The target is a winged helix-turn-helix transcriptional regulator from Bacillota.

Target sequence: MKALGHPVRLCIVRGLIRQEGLNVSQLQSCLEKPQSTISQHLAKLRAAGIIAGERQGLEVYYRVISAEARKVVEALFK

Starting nanobody, numbered sequentially along its chain: QVQLVESGGGLVQVGGSLRLSCVVSGSNFSSALVGWYRQAPGKRREMVADIFSDGSTNYAGSVKGRFTISRDNAKKTSYLQMNNVKPEDTGVYYCRLNYRDSYWGQGTQVTVSS

Predicted structure:
């Protein structure tokens, strides 16, 4: 839950709930942040067990794996 | 080092039942999202069911009410109970484990015959 205490990470999780399977470039285009900044937030979310990545070729695609995080985000953004 | 082993596949008659198992080693199973997927010849792999670490579940519309996903964290095992099977359920069934990374088993064949 602490990993969701950042506006960018909260937005990332919201985006992944809406559209499962986004890569860094797709998230960057929506959030208007440098790719390196998005990657750092993804690493924190992954380490916290909120998301998981799957490599498909040269890209990594992410999905939300935490039921708790999903419930929190859904409650905030109905 | 993460291994997923599916078992329980085979031949089943239309309307029958089959139970698949996925045993996981080398990962934090209790914190993972576990999924079952299937792939029919010439088609894309599709989600069948997911079960989160808190026990909450999601199902594809085509299997809802017929299939039940469950997990036993002590045994590091997920089950897929397939009831009232139909010809369109034929395919290779894959177990998927999601914790930081995604891992797949090698699959188990399910064939529904009339």
């Amino acid at each position: 839950m602490k990993a969701l205490g950042h506006p960018v990470r909260l937005c990332i999780v919201r985006g992944l709930i809406r559209q499962e399977g986004l890569n860094v470039s797709q998230l960057q285009s929506c959030l208007e942040k440098p790719q390196s900044t998005i990657s750092q937030h993804l690493a924190k979310l992954r380490a916290a067990g909120i998301i998981a990545g799957e490599r498909q070729g040269l890209e990594v695609y992410y999905r939300v794996i935490s039921a708790e995080a999903r419930k929190v985000v859904e409650a905030l953004f109905k | 080092q993460v291994q997923l082993v599916e078992s329980g596949g085979g031949l089943v008659q239309v309307g029958g039942s089959l139970r698949l198992s996925c045993v996981v080693s080398g990962s934090n199973f209790s914190s993972a999202l576990v999924g079952w997927y299937r792939q029919a010849p010439g088609k894309r792999r599709e989600m069948v069911a997911d079960i989160f670490s808190d026990g909450s579940t999601n199902y594809a519309g085509s299997v809802k009410g017929r299939f039940t996903i469950s997990r036993d964290n002590a045994k590091k095992t997920s089950y897929l109970q397939m009831n009232n099977v139909k010809p369109e359920d034929t395919g290779v069934y894959y177990c998927r484990l999601n914790y930081r990374d995604s891992y797949w088993g090698q699959g188990t064949q399910v064939t529904v015959s009339s």

All structures and binding changes here are computed predictions, not laboratory measurements.

The first mutant combines F52Y, N58K and R100Q. In the binder's CDR2, Phe52 rests on target Ile65, Ser66 and Ala67, while Asn58 has no lasting contact. In CDR3, Arg100 hydrogen-bonds to target Arg46, Ala47 and Gly53. Do these mutations give the target a stronger partner?

Result: Yes, a stronger one is predicted, and it becomes the incumbent, the design that subsequent mutants build on. Tyr52 keeps target Ile65 and Ala67, and Gln100 keeps the bonds to Arg46 and Gly53 but drops Ala47. Lys58 sits near the target's similarly charged Arg70. These contacts do not explain the gain.

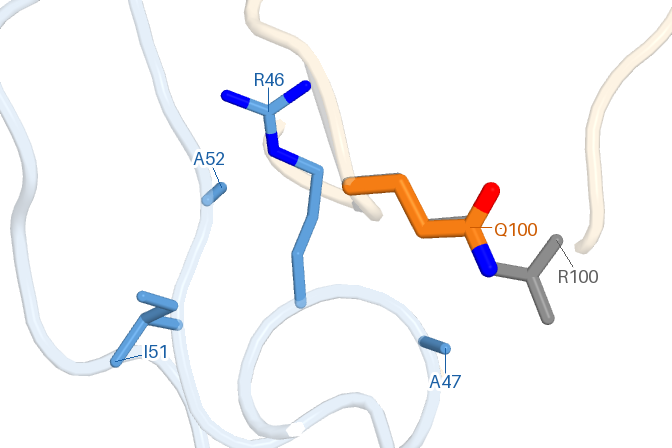
R100Q beside target Arg46 and Ala47, with the old side chain gray, the new one orange and target residues blue. Here and below, any dashes link polar atoms that lie close in one sampled model; a bond that most other predictions lack is treated as absent in the text.

Binder Ser102, in CDR3, pairs its backbone with target Gly53 and leans on Glu54. Would S102T be preferred over the incumbent?

Result: No, neither is predicted to bind better, so serine stays. Threonine adds a hydrogen bond to the Gly53 backbone, apparently worth little here.

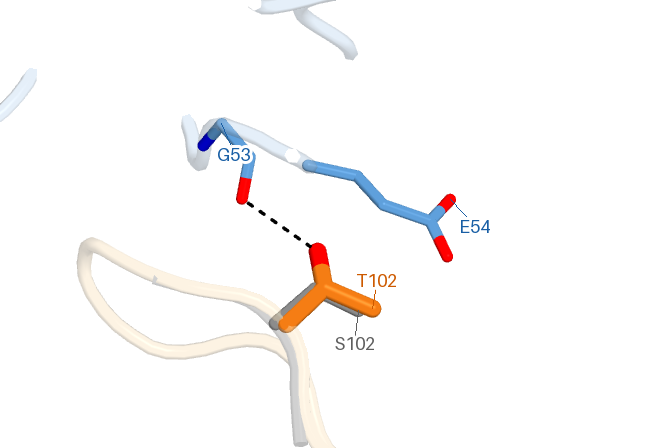
S102T beside target Gly53 and Glu54.

Binder Asn98, in CDR3, lies against target Ile65. Suppose N98E is introduced: what happens to binding?

Result: It is predicted to improve, and Glu98 is carried forward. It retains Ile65 while packing against target Arg63 and forming a salt bridge with it. The extra reach and negative charge probably account for the gain.

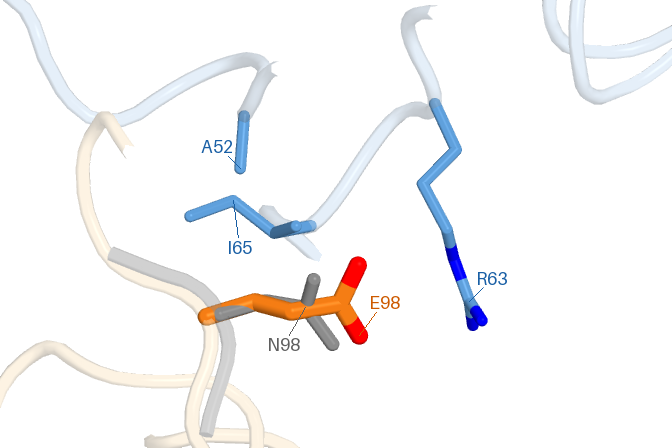
N98E beside target Ala52, Arg63 and Ile65.

Binder Leu33, in CDR1, touches target Ile65, while Asp50 in CDR2 and Arg96 in CDR3 form salt bridges with target Arg63 and Glu54, respectively. Does a mutant with L33M, D50W and R96Y gain or lose affinity?

Result: It loses a great deal of predicted affinity and cannot be placed reliably on the target. Trading both charged partners for bulky aromatics is a plausible cause, though no mutation is isolated.

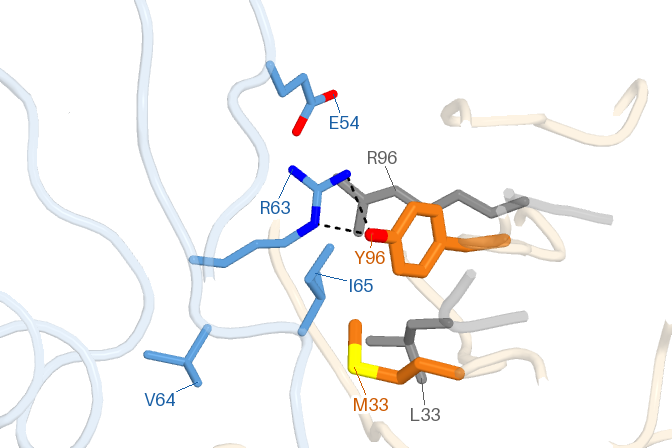
R96Y and L33M near target Glu54, Arg63 and Ile65.

In the incumbent, Tyr52 covers target Ile65, Ser66 and Ala67, Asp54 in CDR2 pairs with target Lys71, and Glu98 pairs with Arg63. Is the combination of Y52W, D54S and E98L an improvement?

Result: No, it is a large predicted step backward, with no trustworthy bound structure. Removing two acids that face basic target residues may be responsible, as may the larger ring.

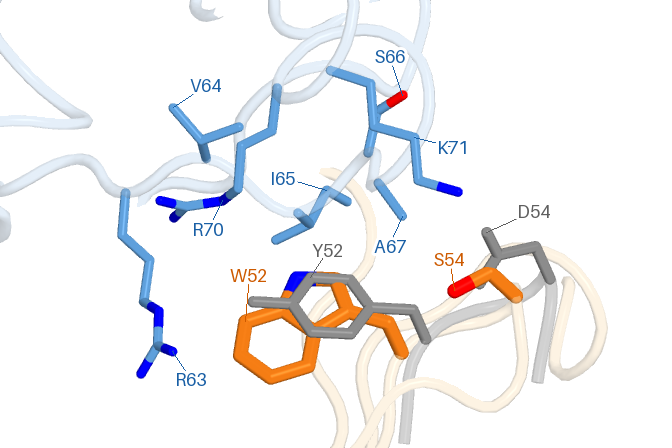
Y52W and D54S near target Ile65, Ala67 and Lys71.

Y52I and D54W replace the binder's ring on target Ile65 and its acid at Lys71, while Q100I replaces the glutamine lying against target Arg46. Would you expect them to loosen the binder's hold?

Result: Yes, the modelled hold loosens sharply, leaving the new contacts uncertain. All three side chains become more hydrophobic, which probably suits this charged surface poorly.

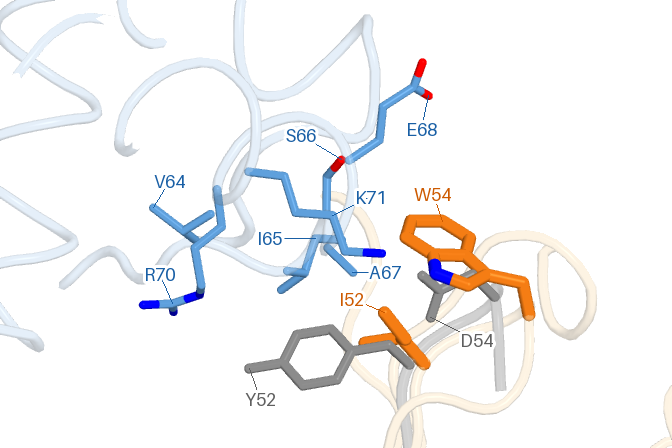
D54W and Y52I, overlaid on the incumbent's pose, near target Ile65, Ala67 and Lys71.

Binder Leu33 and Tyr52 share target Ile65, and binder Ser102 bonds to target Gly53 and Glu54. Do L33F, Y52M and S102T make a stronger partner?

Result: No, a far weaker one is predicted, with no dependable placement. Since S102T alone is neutral in an earlier design, suspicion falls on the reshaped packing around Ile65.

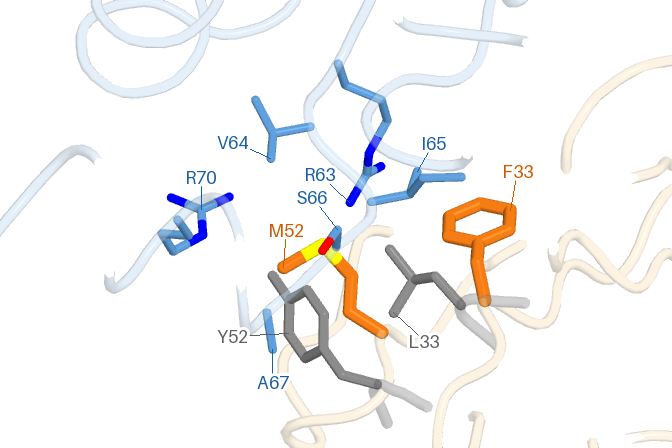
Y52M and L33F near target Ile65, Ser66 and Ala67.

Y52F removes the hydroxyl from the binder's ring on target Ile65, D54S removes the acid facing Lys71, and R96K changes the base paired with Glu54. Would this mutant be preferred for engaging the target?

Result: No, the incumbent is predicted to bind better. Phe52 still meets target Ile65 and Ala67, and Lys96 keeps the salt bridge, but Ser54 only grazes Ala67 and Glu68. Binder Ser102 also trades its bond to Glu54 for another to Gly53. Losing the Lys71 bridge seems the likeliest cost.

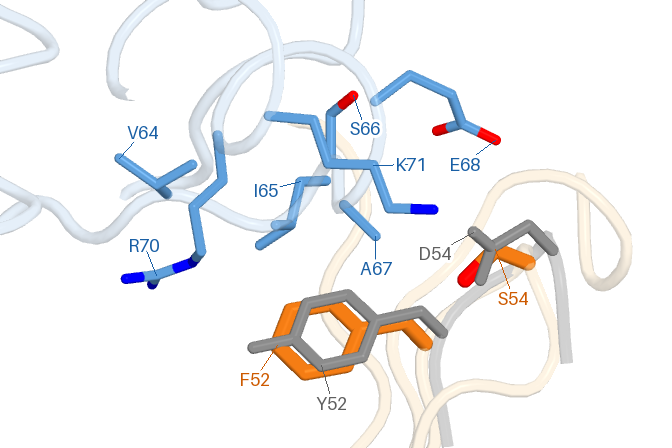
Y52F and D54S near target Ala67, Glu68 and Lys71.

Binder Tyr99, in CDR3, only brushes target Ala47, Gly49, Ala52 and Ile65. Suppose Y99D joins Y52W and D54N, at the positions facing target Ile65 and Lys71. What happens to binding?

Result: It is predicted to weaken greatly, and no clear binding arrangement emerges. Asparagine lacks the charge to pair with Lys71, but the other two mutations could also contribute.

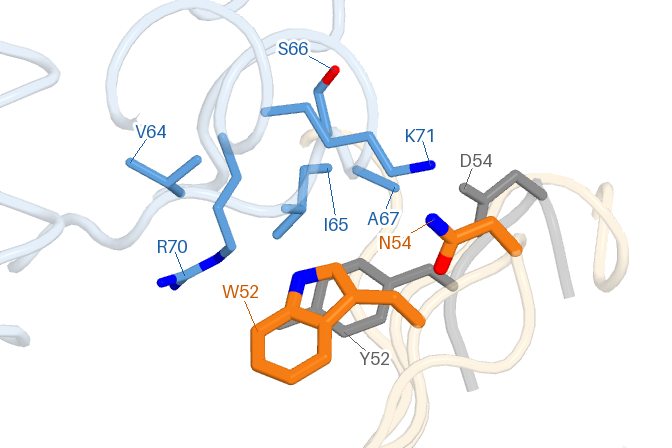
Y52W and D54N near target Ile65, Ala67 and Lys71.

Y52W enlarges the binder's ring on target Ile65, D54E lengthens the acid at Lys71, and S102N puts an amide beside Gly53 and Glu54. Is affinity gained or lost?

Result: Predicted affinity falls steeply, and the binder's position is unresolved even though its charges are preserved. Every mutant containing Trp52 fares badly, suggesting that the ring is too large, although it is never tested alone.

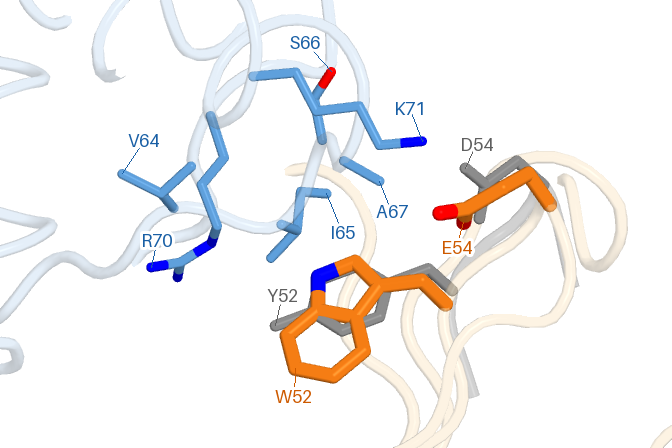
Y52W and D54E near target Ile65, Arg70 and Lys71.

Binder Lys58 sits near target Arg70, Glu98 bridges to target Arg63, and Gln100 rests on target Arg46. Do K58N, E98R and Q100M improve on the incumbent?

Result: No, the prediction is a major setback without a credible complex. Reversing the charge at position 98 probably turns attraction to Arg63 into repulsion, and Met100 may add to the damage.

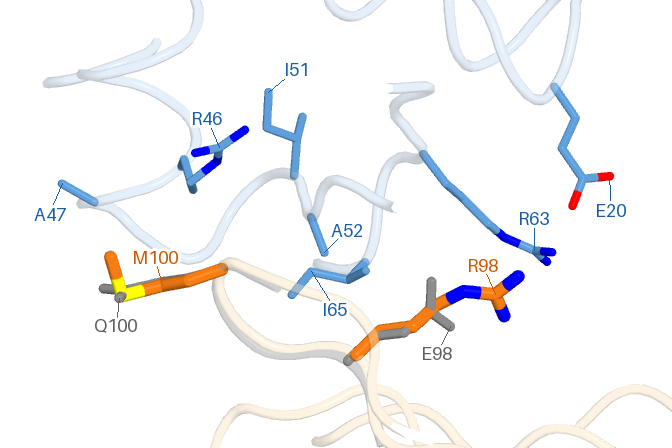
Q100M and E98R near target Arg46, Arg63 and Ile65.

Binder Tyr52, Glu98 and, faintly, Tyr99 all touch target Ile65, with Glu98 also holding Arg63. Would you expect Y52T, E98L and Y99H to loosen the grip?

Result: Yes, the computed grip is much looser, and the contacts cannot be read with confidence. Losing both the ring at 52 and the charge at 98 is a reasonable explanation.

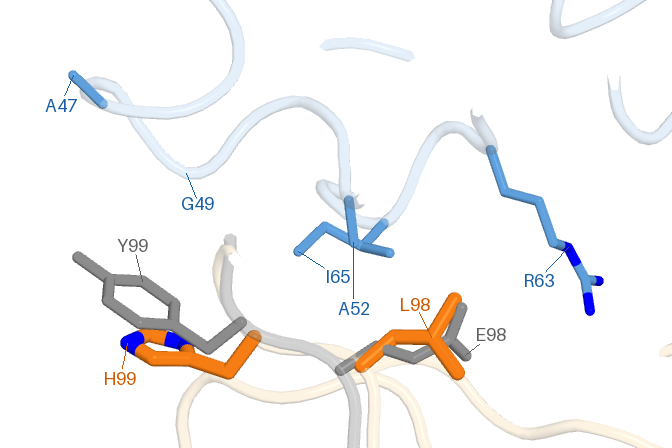
E98L and Y99H near target Ala52, Arg63 and Ile65.

K58N and Q100R restore the binder's starting residues near target Arg70 and Arg46, while D101N neutralizes a CDR3 aspartate that forms a salt bridge with Arg46. Does the target get a stronger partner?

Result: No, a weaker one is predicted. Asn58 makes no stable contact, Arg100 regains its bond to target Ala47, and Asn101 holds Arg46 with only a hydrogen bond. The lost charge pairing may matter, but its effect cannot be separated from the reversions.

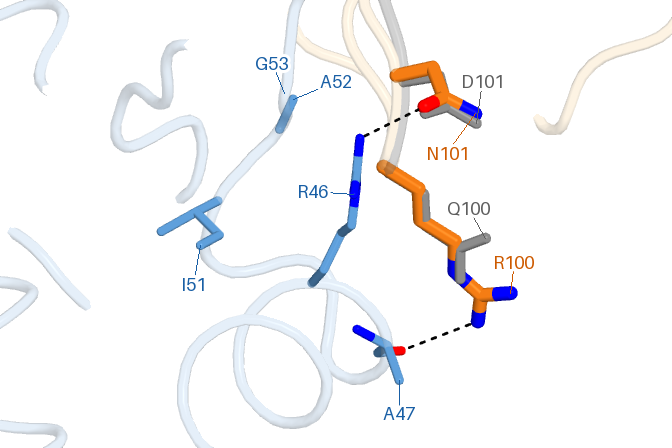
Q100R and D101N near target Arg46, Ala47 and Gly53.

Binder Gln100 lies against target Arg46 and uses its backbone to bond with Arg46 and Gly53. Would Q100L be preferred over the incumbent?

Result: No, the incumbent is predicted to bind far better, and the mutant finds no convincing fit. The side chain therefore matters even where the hydrogen bonds come from the backbone. Glutamine and arginine are accommodated, whereas leucine, isoleucine and methionine appear only in heavy losses, suggesting a need for a long polar residue.

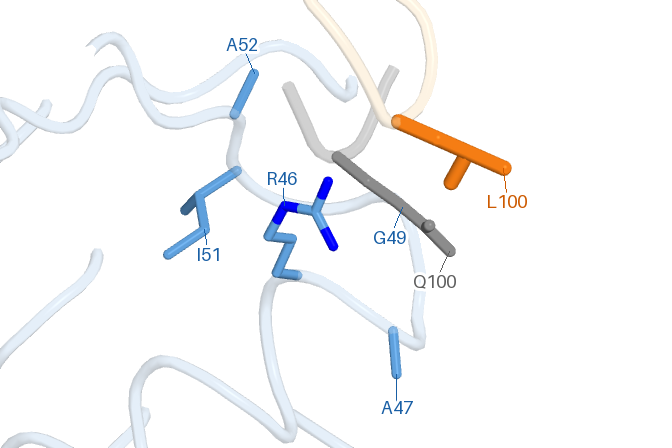
Q100L beside target Arg46, Ala47 and Ile51.

Binder Val34, in CDR1, has no regular target contact, while Arg96 pairs with target Glu54 close to Arg63, and Ser102 bonds to target Gly53 and Glu54. Suppose V34L, R96K and S102T are introduced: how does binding respond?

Result: It is predicted to improve, and all three mutations enter the incumbent. Leu34 stays off the target, Lys96 loses the salt bridge while remaining near Arg63, and Thr102 exchanges the Glu54 hydrogen bond for another to Gly53. The binder's framework Tyr37 also loses its bond to Arg63. The contacts leave the gain unexplained, and no single mutation can take the credit.

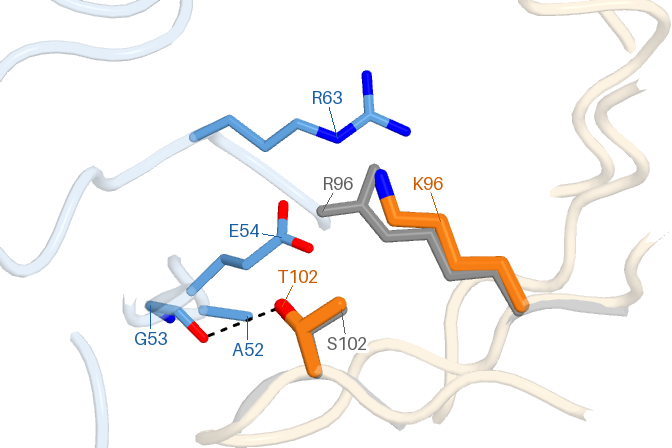
S102T and R96K near target Gly53, Glu54 and Arg63.

Binder Leu33 sits against target Ile65. Would you expect L33I, which moves the side chain's branch closer to the backbone, to loosen the hold?

Result: Yes, the predicted hold loosens, so leucine stays. Ile33 still touches Ile65, but binder Tyr52 loses target Ala67 and binder Glu98 loses Ile65. New contacts to Ala67 from binder Asp54 and Gln100 apparently do not compensate. The altered branching probably disturbs neighboring packing.

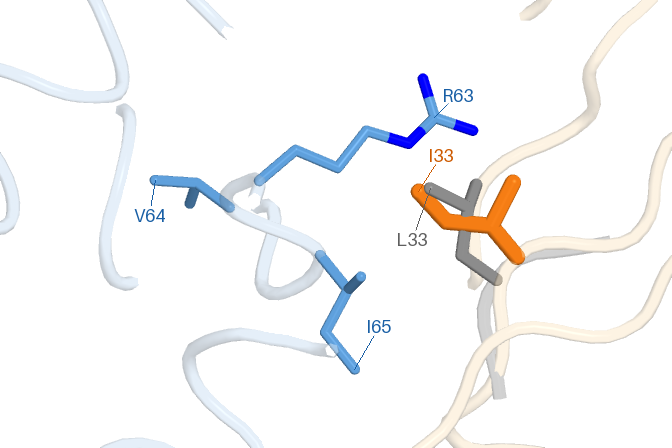
L33I beside target Arg63, Val64 and Ile65.

The best design overall carries V34L, F52Y, N58K, R96K, N98E, R100Q and S102T. It is predicted to bind far better than the starting nanobody, with moderate confidence in its modelled interface.

Final sequence: QVQLVESGGGLVQVGGSLRLSCVVSGSNFSSALLGWYRQAPGKRREMVADIYSDGSTKYAGSVKGRFTISRDNAKKTSYLQMNNVKPEDTGVYYCKLEYQDTYWGQGTQVTVSS

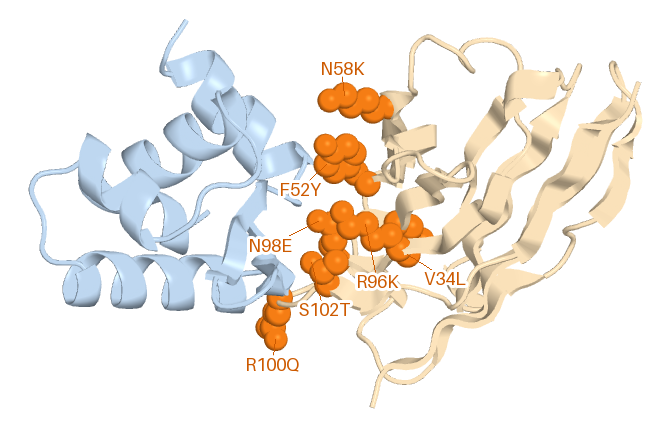
The whole final complex, with the target pale blue, the binder pale orange and side chains that differ from the start as orange spheres.

Against this target, the predictions favor acidic binder residues opposite basic ones: Asp50 and Glu98 at target Arg63, Asp54 at Lys71, and Asp101 at Arg46. Of these, only Glu98 has its benefit shown in isolation. Around target Ile65 and Ala67, they favor closely fitted packing, with leucine at binder position 33 and a tyrosine-sized ring at 52.

Along the target strand containing Gly53 and Glu54, they favor backbone pairing from CDR3, with polar glutamine at 100 and a small hydroxyl-bearing residue at 102, while framework Trp104 bonds to Glu54. Either arginine or lysine can serve at binder position 96.

The predictions argue against a hydrophobic residue at 100 and isoleucine at 33. With less certainty, because those mutations come in groups, they also argue against tryptophan or a nonaromatic residue at 52, and against removing or reversing the charge of the binder's interface acids.